Biochemist: A tryptophan lies among the helices at the site where a 91-residue minibinder meets our target, the core-binding (CB) domain-containing protein from Faecalitalea cylindroides.

The target sequence is: MAIYSRMHNGKKQWQYRTYYKAIDGSRKQKNSKWFDTKKEAVLEESVFIQRKKDEPYCNLTFKEVCDLWMEQNYRRLKPTTCYTKKVYINMLSPFHDIKIENIKSVDVDTFFESKKSKS

The starting binder is: MMSAKEYKRRLASNIRALKRLLRELKRKKKKSEKERMLERVIENLIEFARAILRNFRKYGDDEELYKIYVIAYEVTEFALKQIEKEIRKSQ

The predicted pose of the binder on its target:
Amino acid sequence: MAIYSRMHNGKKQWQYRTYYKAIDGSRKQKNSKWFDTKKEAVLEESVFIQRKKDEPYCNLTFKEVCDLWMEQNYRRLKPTTCYTKKVYINMLSPFHDIKIENIKSVDVDTFFESKKSKS
Amino acid sequence: MMSAKEYKRRLASNIRALKRLLRELKRKKKKSEKERMLERVIENLIEFARAILRNFRKYGDDEELYKIYVIAYEVTEFALKQIEKEIRKSQ
């Protein structure tokens, strides 16, 4: 937990910078917006950390699920297998930014139609 | 490496497992917000996997489509395992 301050247009503002454990087990850093009070920054950090502990899988994108899968399986797979799976994941790039809860059958149908029309 | 036919079979098996988990959640009288979100995730994964299977039946064993089935199976299998884990935590 680290709280930083700055002067902006004559006003003191506050930011939290915190590390959290991503779902894939990796350590990531969140830098907040600048708040008008220290109390606000501290409170919002607590809210952020609790939300990350409770974050449901449905907030993940397709790419994030793929990355989680790779991270959990990476050490038991041969390097060439990991490379091949990364290539396959990249072929599904039209889905990468879609949240899992929002993937629709039309997205799949559209993807396959685009592949069929290319020879 | 598994054939496209084998990946198709395993994807269908994953759909059946997802349907079983969905029925388990729907039987609960009181569900947490997390459990309601898991219901939506399961429903969309089933829809995704069904669409993959439908398109495989339509277009056959194209080499490019084989790669898609590999990932579709593995993503759904991983998601299934994570959902089972989350449901067990709520017991």

How should I read the outcomes?

Structural biologist: Every structure is computed, and every verdict on binding is a prediction from the modelled interface, with nothing measured. Each trial changes the best design so far and is compared with it.

Biochemist: What does Tyr59Lys do, in the binder's second helix?

Structural biologist: Predicted binding is about the same, so tyrosine stays. Its ring rests on the target's Phe112 and Lys116, and it hydrogen bonds to Glu113. Lysine only grazes them, but binder Tyr69 now meets Phe112, which may compensate.

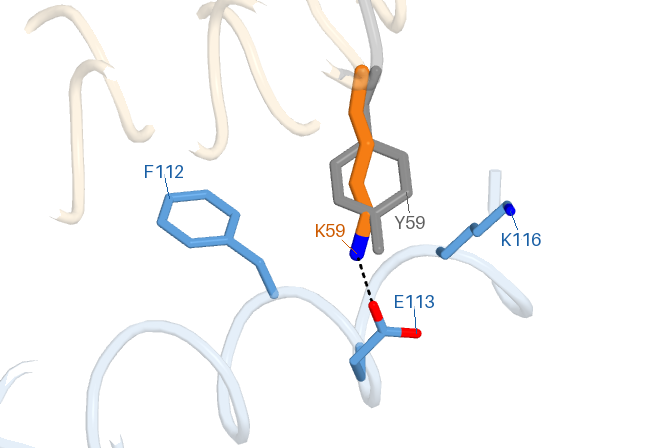
Tyr59Lys is shown with the old side chain in gray, the new one in orange, and target Phe112, Glu113 and Lys116 in blue. Dashes in these pictures mark polar contacts in a single prediction; the text counts only contacts that most of the models share.

Biochemist: And Val41Ile/Ile71Val?

Structural biologist: The predicted effect is neutral, and neither is kept. Position 41 stays on target Cys58 while trading Glu101 for Tyr57. In the third helix, the smaller Val71 still reaches target Tyr88 and Leu92, and adds Ile89. Both swaps preserve branched hydrocarbon, perhaps explaining the tolerance.

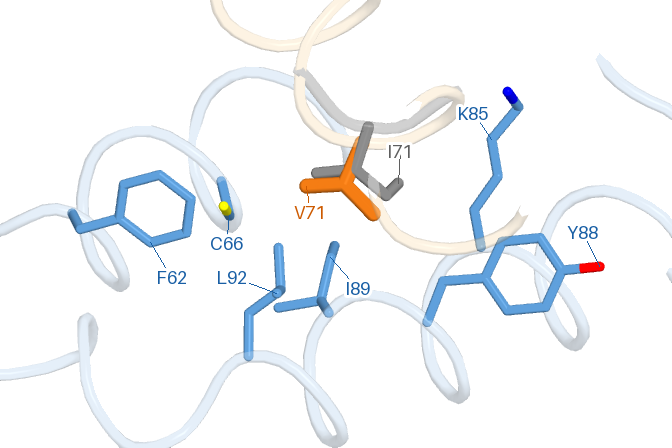
Ile71Val appears with target Phe62, Cys66, Lys85, Tyr88, Ile89 and Leu92.

Biochemist: How about Asn44Trp/Lys67Met?

Structural biologist: By the model, binding is about as likely as before, so the pair is set aside. Asn44 hydrogen bonds to the target backbone at Glu101, whereas tryptophan bonds at Ile100 and Ile103 and lies against both. However, binder Leu45 and Phe48 lose their contacts there, and Met67 keeps target Tyr88 but gives up Met91. Gains and losses may cancel.

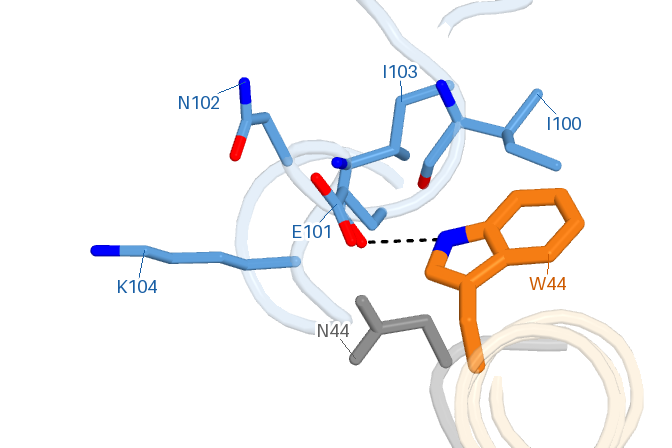
Asn44Trp is drawn beside the target stretch from Ile100 to Lys104.

Biochemist: What happens with Glu47Ser?

Structural biologist: Predicted binding holds level, and the change is not adopted. Glutamate and serine alike only brush target Ser105 from the second helix, so there seems little to lose here.

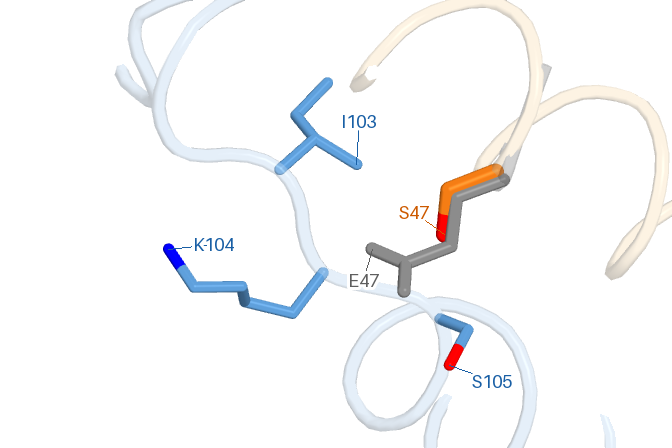
Glu47Ser is shown near target Ile103, Lys104 and Ser105.

Biochemist: And Glu47Ile at the same position?

Structural biologist: Predicted binding is stronger, making this the best design so far. Isoleucine settles against target Lys104 and Ser105, where glutamate hardly makes contact. Since serine brings no benefit, the added packing is a likelier explanation than removal of the charge.

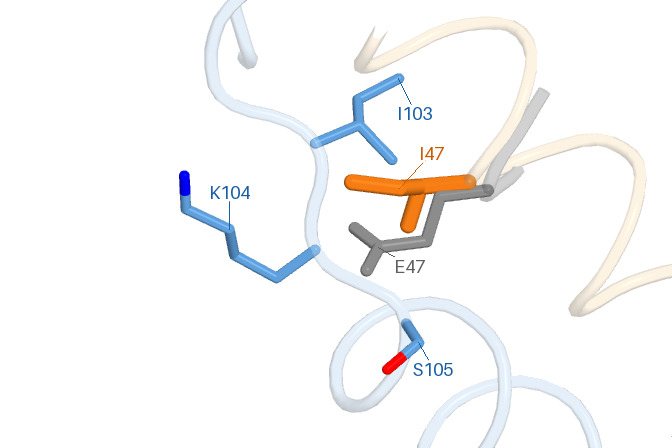
Glu47Ile is shown near target Ile103, Lys104 and Ser105.

Biochemist: With Ile47 in place, what about Asn55Leu/Glu74Met?

Structural biologist: The predicted effect is negative, so both are dropped. Leu55 touches target Val108 and Phe112 but cannot make asparagine's hydrogen bond to Asp109. Met74 stays against the site's tryptophan, Trp69, but replaces a salt bridge to target Lys85 with simple packing. Nonpolar contact may be a poor substitute for these polar pairings, though the trial cannot separate them.

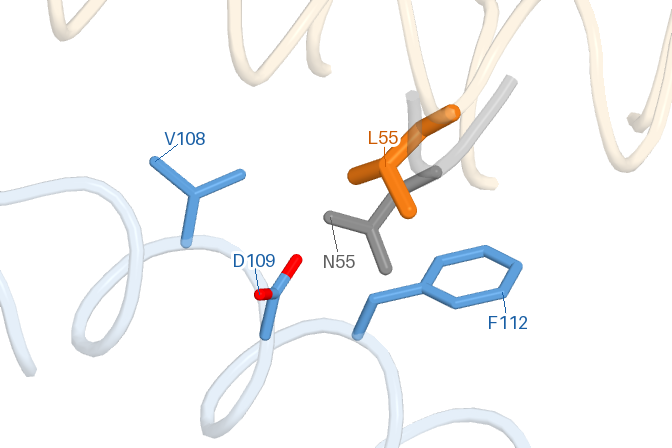
Asn55Leu appears with target Val108, Asp109 and Phe112.

Biochemist: What comes of Arg54Asp/Gln82Arg?

Structural biologist: The design is far less likely to bind, by the model, and is discarded. It has no reliable placement on the target, so I can describe only what is removed: Arg54's salt bridge to target Asp109, and Gln82's hydrogen bond and packing with target Tyr57. An aspartate facing Asp109 could be repelled, but Arg82 may also contribute.

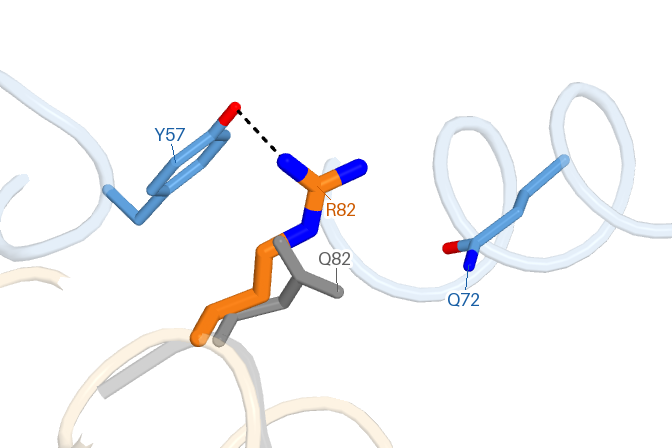
Gln82Arg is drawn with target Tyr57 and Gln72.

Biochemist: How does Ala51Ser/Tyr59Trp fare?

Structural biologist: There is no appreciable predicted effect, and neither carries forward. Serine sits on target Ser105 and Val108 just as alanine does. Tryptophan retains tyrosine's contacts with target Phe112 and Lys116 and also touches Glu113. Together with the lysine trial, this suggests that position 59 is permissive.

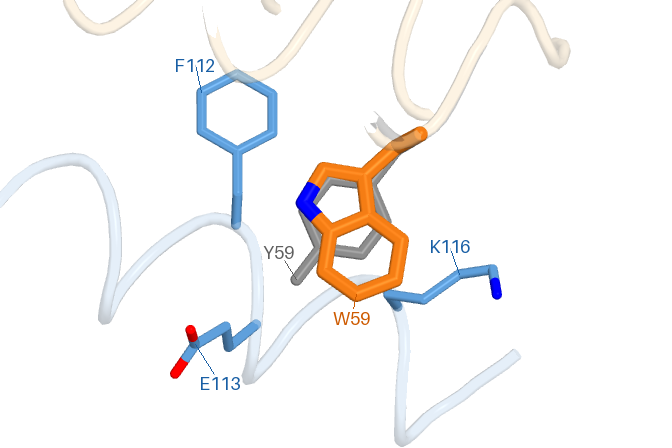
Tyr59Trp is shown beside target Phe112, Glu113 and Lys116.

Biochemist: And Arg40Met/Arg54Phe?

Structural biologist: Predicted binding is much weaker, so both arginines stay. Arg40 forms a salt bridge with target Glu101, as Arg54 does with Asp109, and neither replacement can pair with an acid that way. The model finds no dependable bound arrangement. Both trials that remove Arg54 go badly, which implicates it without isolating it.

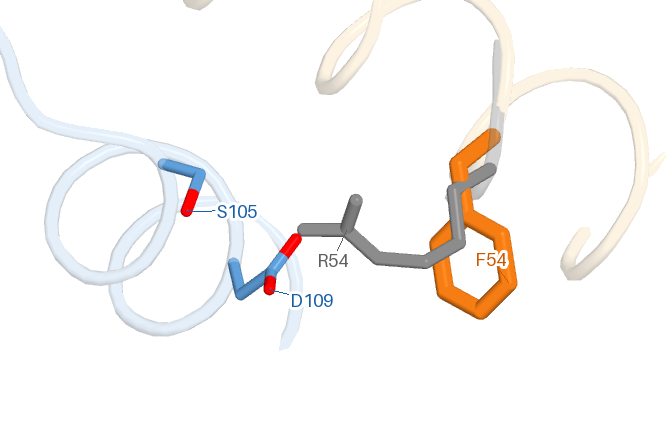
Arg54Phe appears with target Ser105 and Asp109.

Biochemist: What does Gln82Leu do?

Structural biologist: It makes the design less likely to bind, by the model, and is not kept. Leucine, in the third helix, still leans on target Tyr57 but lacks the amide that hydrogen bonds to it. That loss may explain the result, along with binder Lys34 leaving target Pro56.

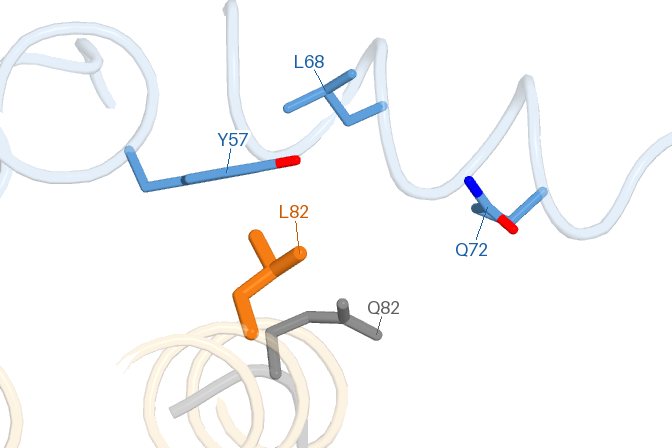
Gln82Leu is drawn with target Tyr57, Leu68 and Gln72.

Biochemist: What about Asn55Thr/Asp62Ser?

Structural biologist: The predicted effect is strongly negative, and the pair is rejected. Asn55 bonds to target Asp109 and touches Phe112, while Asp62, in a binder loop, forms a salt bridge with target Lys116. The new complex is too uncertain to read contacts from. Threonine may not reach Asp109, and serine has no charge to offer Lys116.

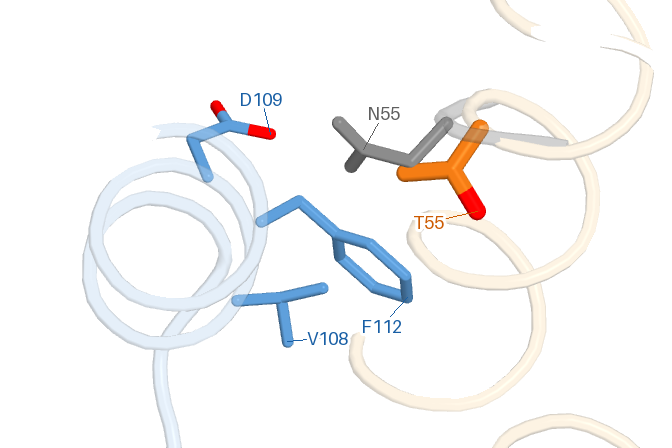
Asn55Thr is shown near target Val108, Asp109 and Phe112.

Biochemist: How does Phe48Val/Phe78Leu turn out?

Structural biologist: Predicted binding is weaker, so both rings remain. Phe48 spans target Phe62, Ile103 and Val108, of which valine reaches only Ile103. Leu78 preserves more, keeping target Val65, Leu68 and Trp69 while losing Gln72. I suspect the space left at 48, though binder Arg40 also loses its salt bridge, and neither change is tested alone.

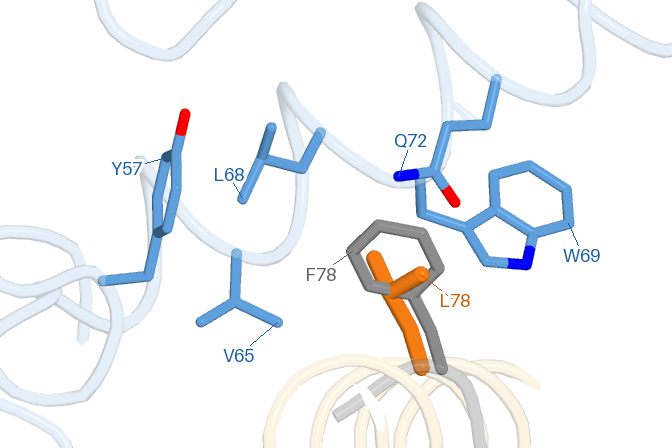
Phe78Leu appears with target Tyr57, Val65, Leu68, Trp69 and Gln72.

Biochemist: And Asn44Gly/Ile68Met?

Structural biologist: This design is more likely to bind, by the model, and becomes the best design so far. Met68 keeps isoleucine's contacts with target Leu92, Phe111 and Phe112 and extends to Met91. A longer, flexible side chain may fit that hydrophobic patch better. Gly44 gives up hydrogen bonds to the target backbone at Glu101 and Ile103, so those appear dispensable in this combination. The credit belongs to the pair.

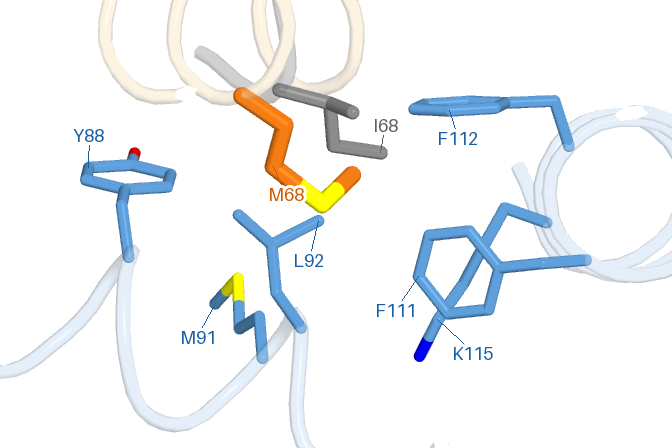
Ile68Met is drawn among target Tyr88, Met91, Leu92, Phe111, Phe112 and Lys115.

Biochemist: From there, what does Leu45Ala do?

Structural biologist: Predicted binding is far weaker, and leucine is retained. It reaches from the second helix to target Ile100, which alanine scarcely meets. Binder Ile71 also loses target Trp69. The effect is large for so modest a contact, so leucine may also support the binder's helices in their binding arrangement.

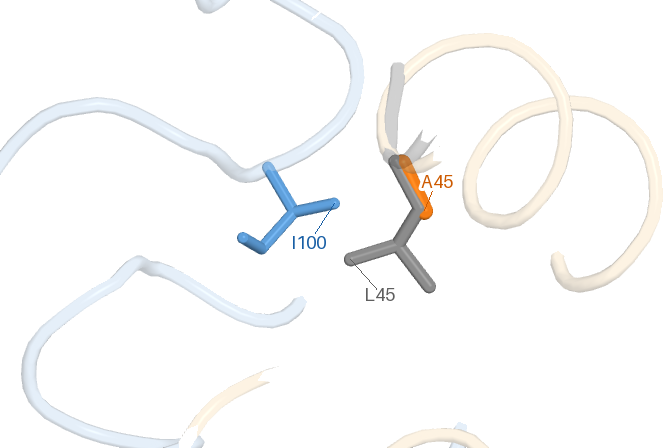
Leu45Ala is shown beside target Ile100.

Biochemist: What about Phe78Asn?

Structural biologist: The model makes this design much less likely to bind, so it is dropped. Asparagine keeps target Trp69 and hydrogen bonds to Gln72, but loses the ring's packing against Val65 and Leu68. A new polar bond apparently cannot repay leaving that greasy surface uncovered.

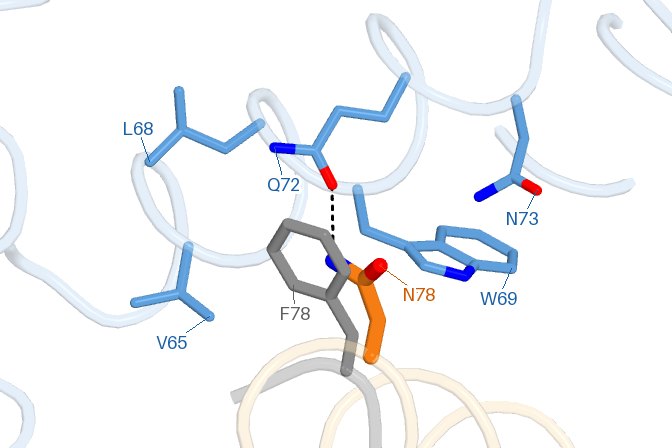
Phe78Asn appears with target Val65, Leu68, Trp69, Gln72 and Asn73.

Biochemist: How does Val41Arg/Ile71Phe compare?

Structural biologist: Its predicted effect is negative, and neither change stays. Arg41 keeps target Ile100 and trades Cys58 for Tyr57. Phe71 adds target Cys66 and Ile89 to isoleucine's contacts, yet binder Glu74 and Val75 both come off Trp69. The ring may wedge its neighbours away, or arginine's charge may suit its nonpolar surroundings poorly.

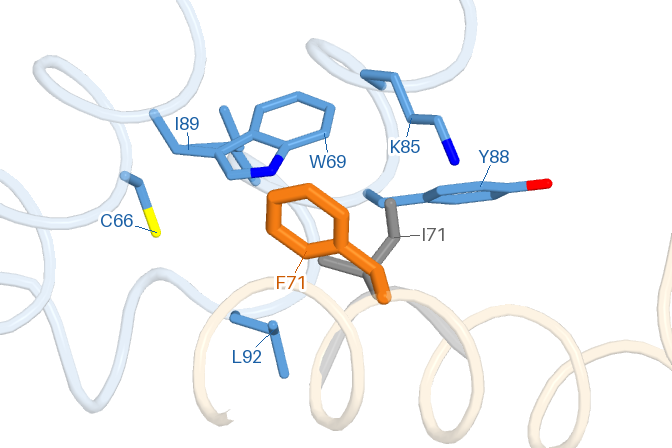
Ile71Phe is drawn among target Cys66, Trp69, Lys85, Tyr88, Ile89 and Leu92.

Biochemist: And Met37Ser/Gln82Leu?

Structural biologist: The predicted effect is positive, and both enter the best design so far. Ser37 touches Cys58 in a target loop, as methionine does, while Leu82 keeps the neighbouring Tyr57 without glutamine's hydrogen bond. These contacts don't explain the gain. Gln82Leu alone is unfavorable in the earlier design, so the difference could lie with Ser37 or with the Gly44 and Met68 now present.

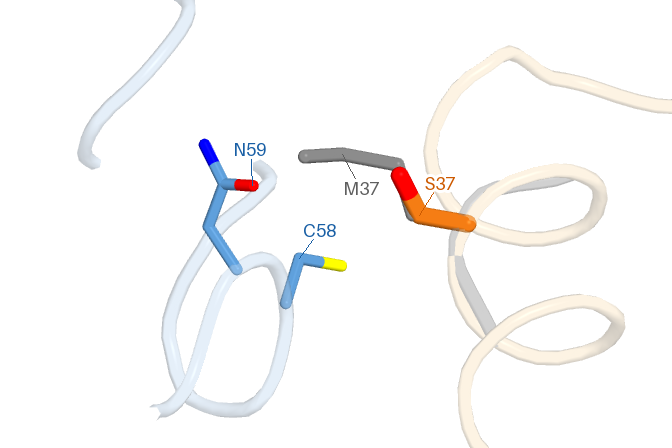
Met37Ser is shown near target Cys58 and Asn59.

Biochemist: What follows from Ile47Glu/Phe78Leu?

Structural biologist: Predicted binding is stronger, and this becomes the best design so far. The restored Glu47 keeps isoleucine's contact with target Lys104 and hydrogen bonds to both the side chain and backbone of Ser105, which it only skims in the starting design. The intervening changes may position it better. Leu78 gives up target Gln72 but covers Val65, Leu68 and Trp69, preserving the nonpolar contact that asparagine loses. Either change could drive the gain.

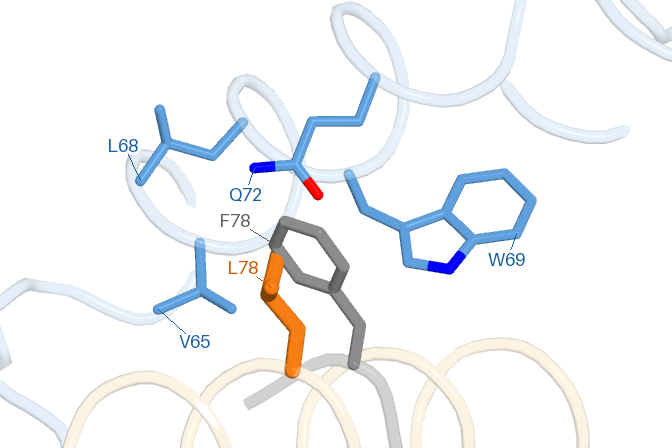
Phe78Leu appears with target Val65, Leu68, Trp69 and Gln72.

Biochemist: What about Leu65Ile/Glu74Asp?

Structural biologist: Binding is far less likely, by the model, and the pair is discarded. Ile65 keeps target Phe112 and Lys116 but loses Lys115, while Asp74 retains both the Trp69 contact and the salt bridge to target Lys85. Farther off, binder Ser37 and Leu38 leave target Pro56. The contacts hardly account for so large a drop. Both replacements favor helices less than the originals, which might unsettle the third helix.

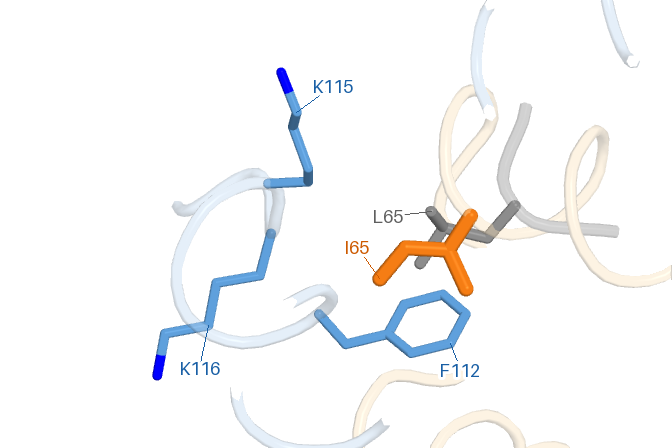
Leu65Ile is drawn beside target Phe112, Lys115 and Lys116.

Biochemist: Which design is best overall?

Structural biologist: The one carrying Met37Ser/Asn44Gly/Ile68Met/Phe78Leu/Gln82Leu, with position 47 back at glutamate. Its predicted binding is far stronger than the starting design's, and its interface is modelled with confidence.

Its sequence is: MMSAKEYKRRLASNIRALKRLLRELKRKKKKSEKERSLERVIEGLIEFARAILRNFRKYGDDEELYKMYVIAYEVTELALKLIEKEIRKSQ

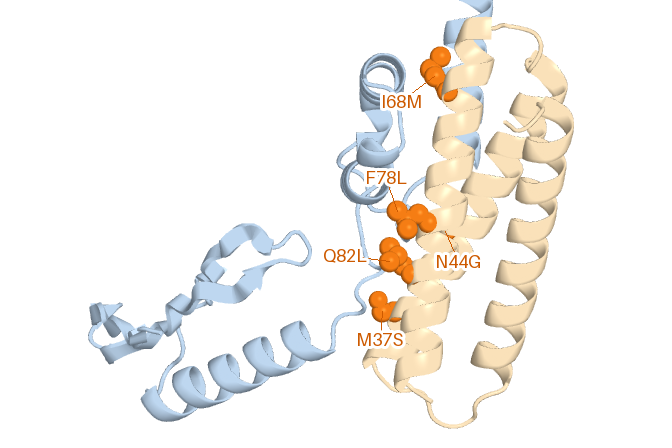
The whole final complex shows the target in pale blue and the binder in pale orange, with side chains that differ from the start as orange spheres.

Biochemist: So what does this target want from a binder?

Structural biologist: The predictions favor two helices presenting a broad hydrophobic face. On the second helix, Leu45 meets target Ile100, and Phe48 covers target Phe62, Ile103 and Val108. On the third, Met68 lies across target Met91, Leu92, Phe111 and Phe112, an aliphatic residue at 71 meets target Tyr88, and leucine or phenylalanine at 78 covers target Val65, Leu68 and Trp69. The clearest warnings, each from a single change, are against alanine at 45 and asparagine at 78.

Around that face, the predictions favor polar partners: Arg40 for target Glu101, Arg54 and Asn55 for target Asp109, and Glu74 for target Lys85. That evidence comes from paired changes, as do the cautions against shrinking Phe48, enlarging Ile71, and replacing Asp62 or Leu65. Binder position 59 tolerates variety, while the preferred side chains at 47 and 82 appear to depend on the rest of the design and are best judged again as it changes.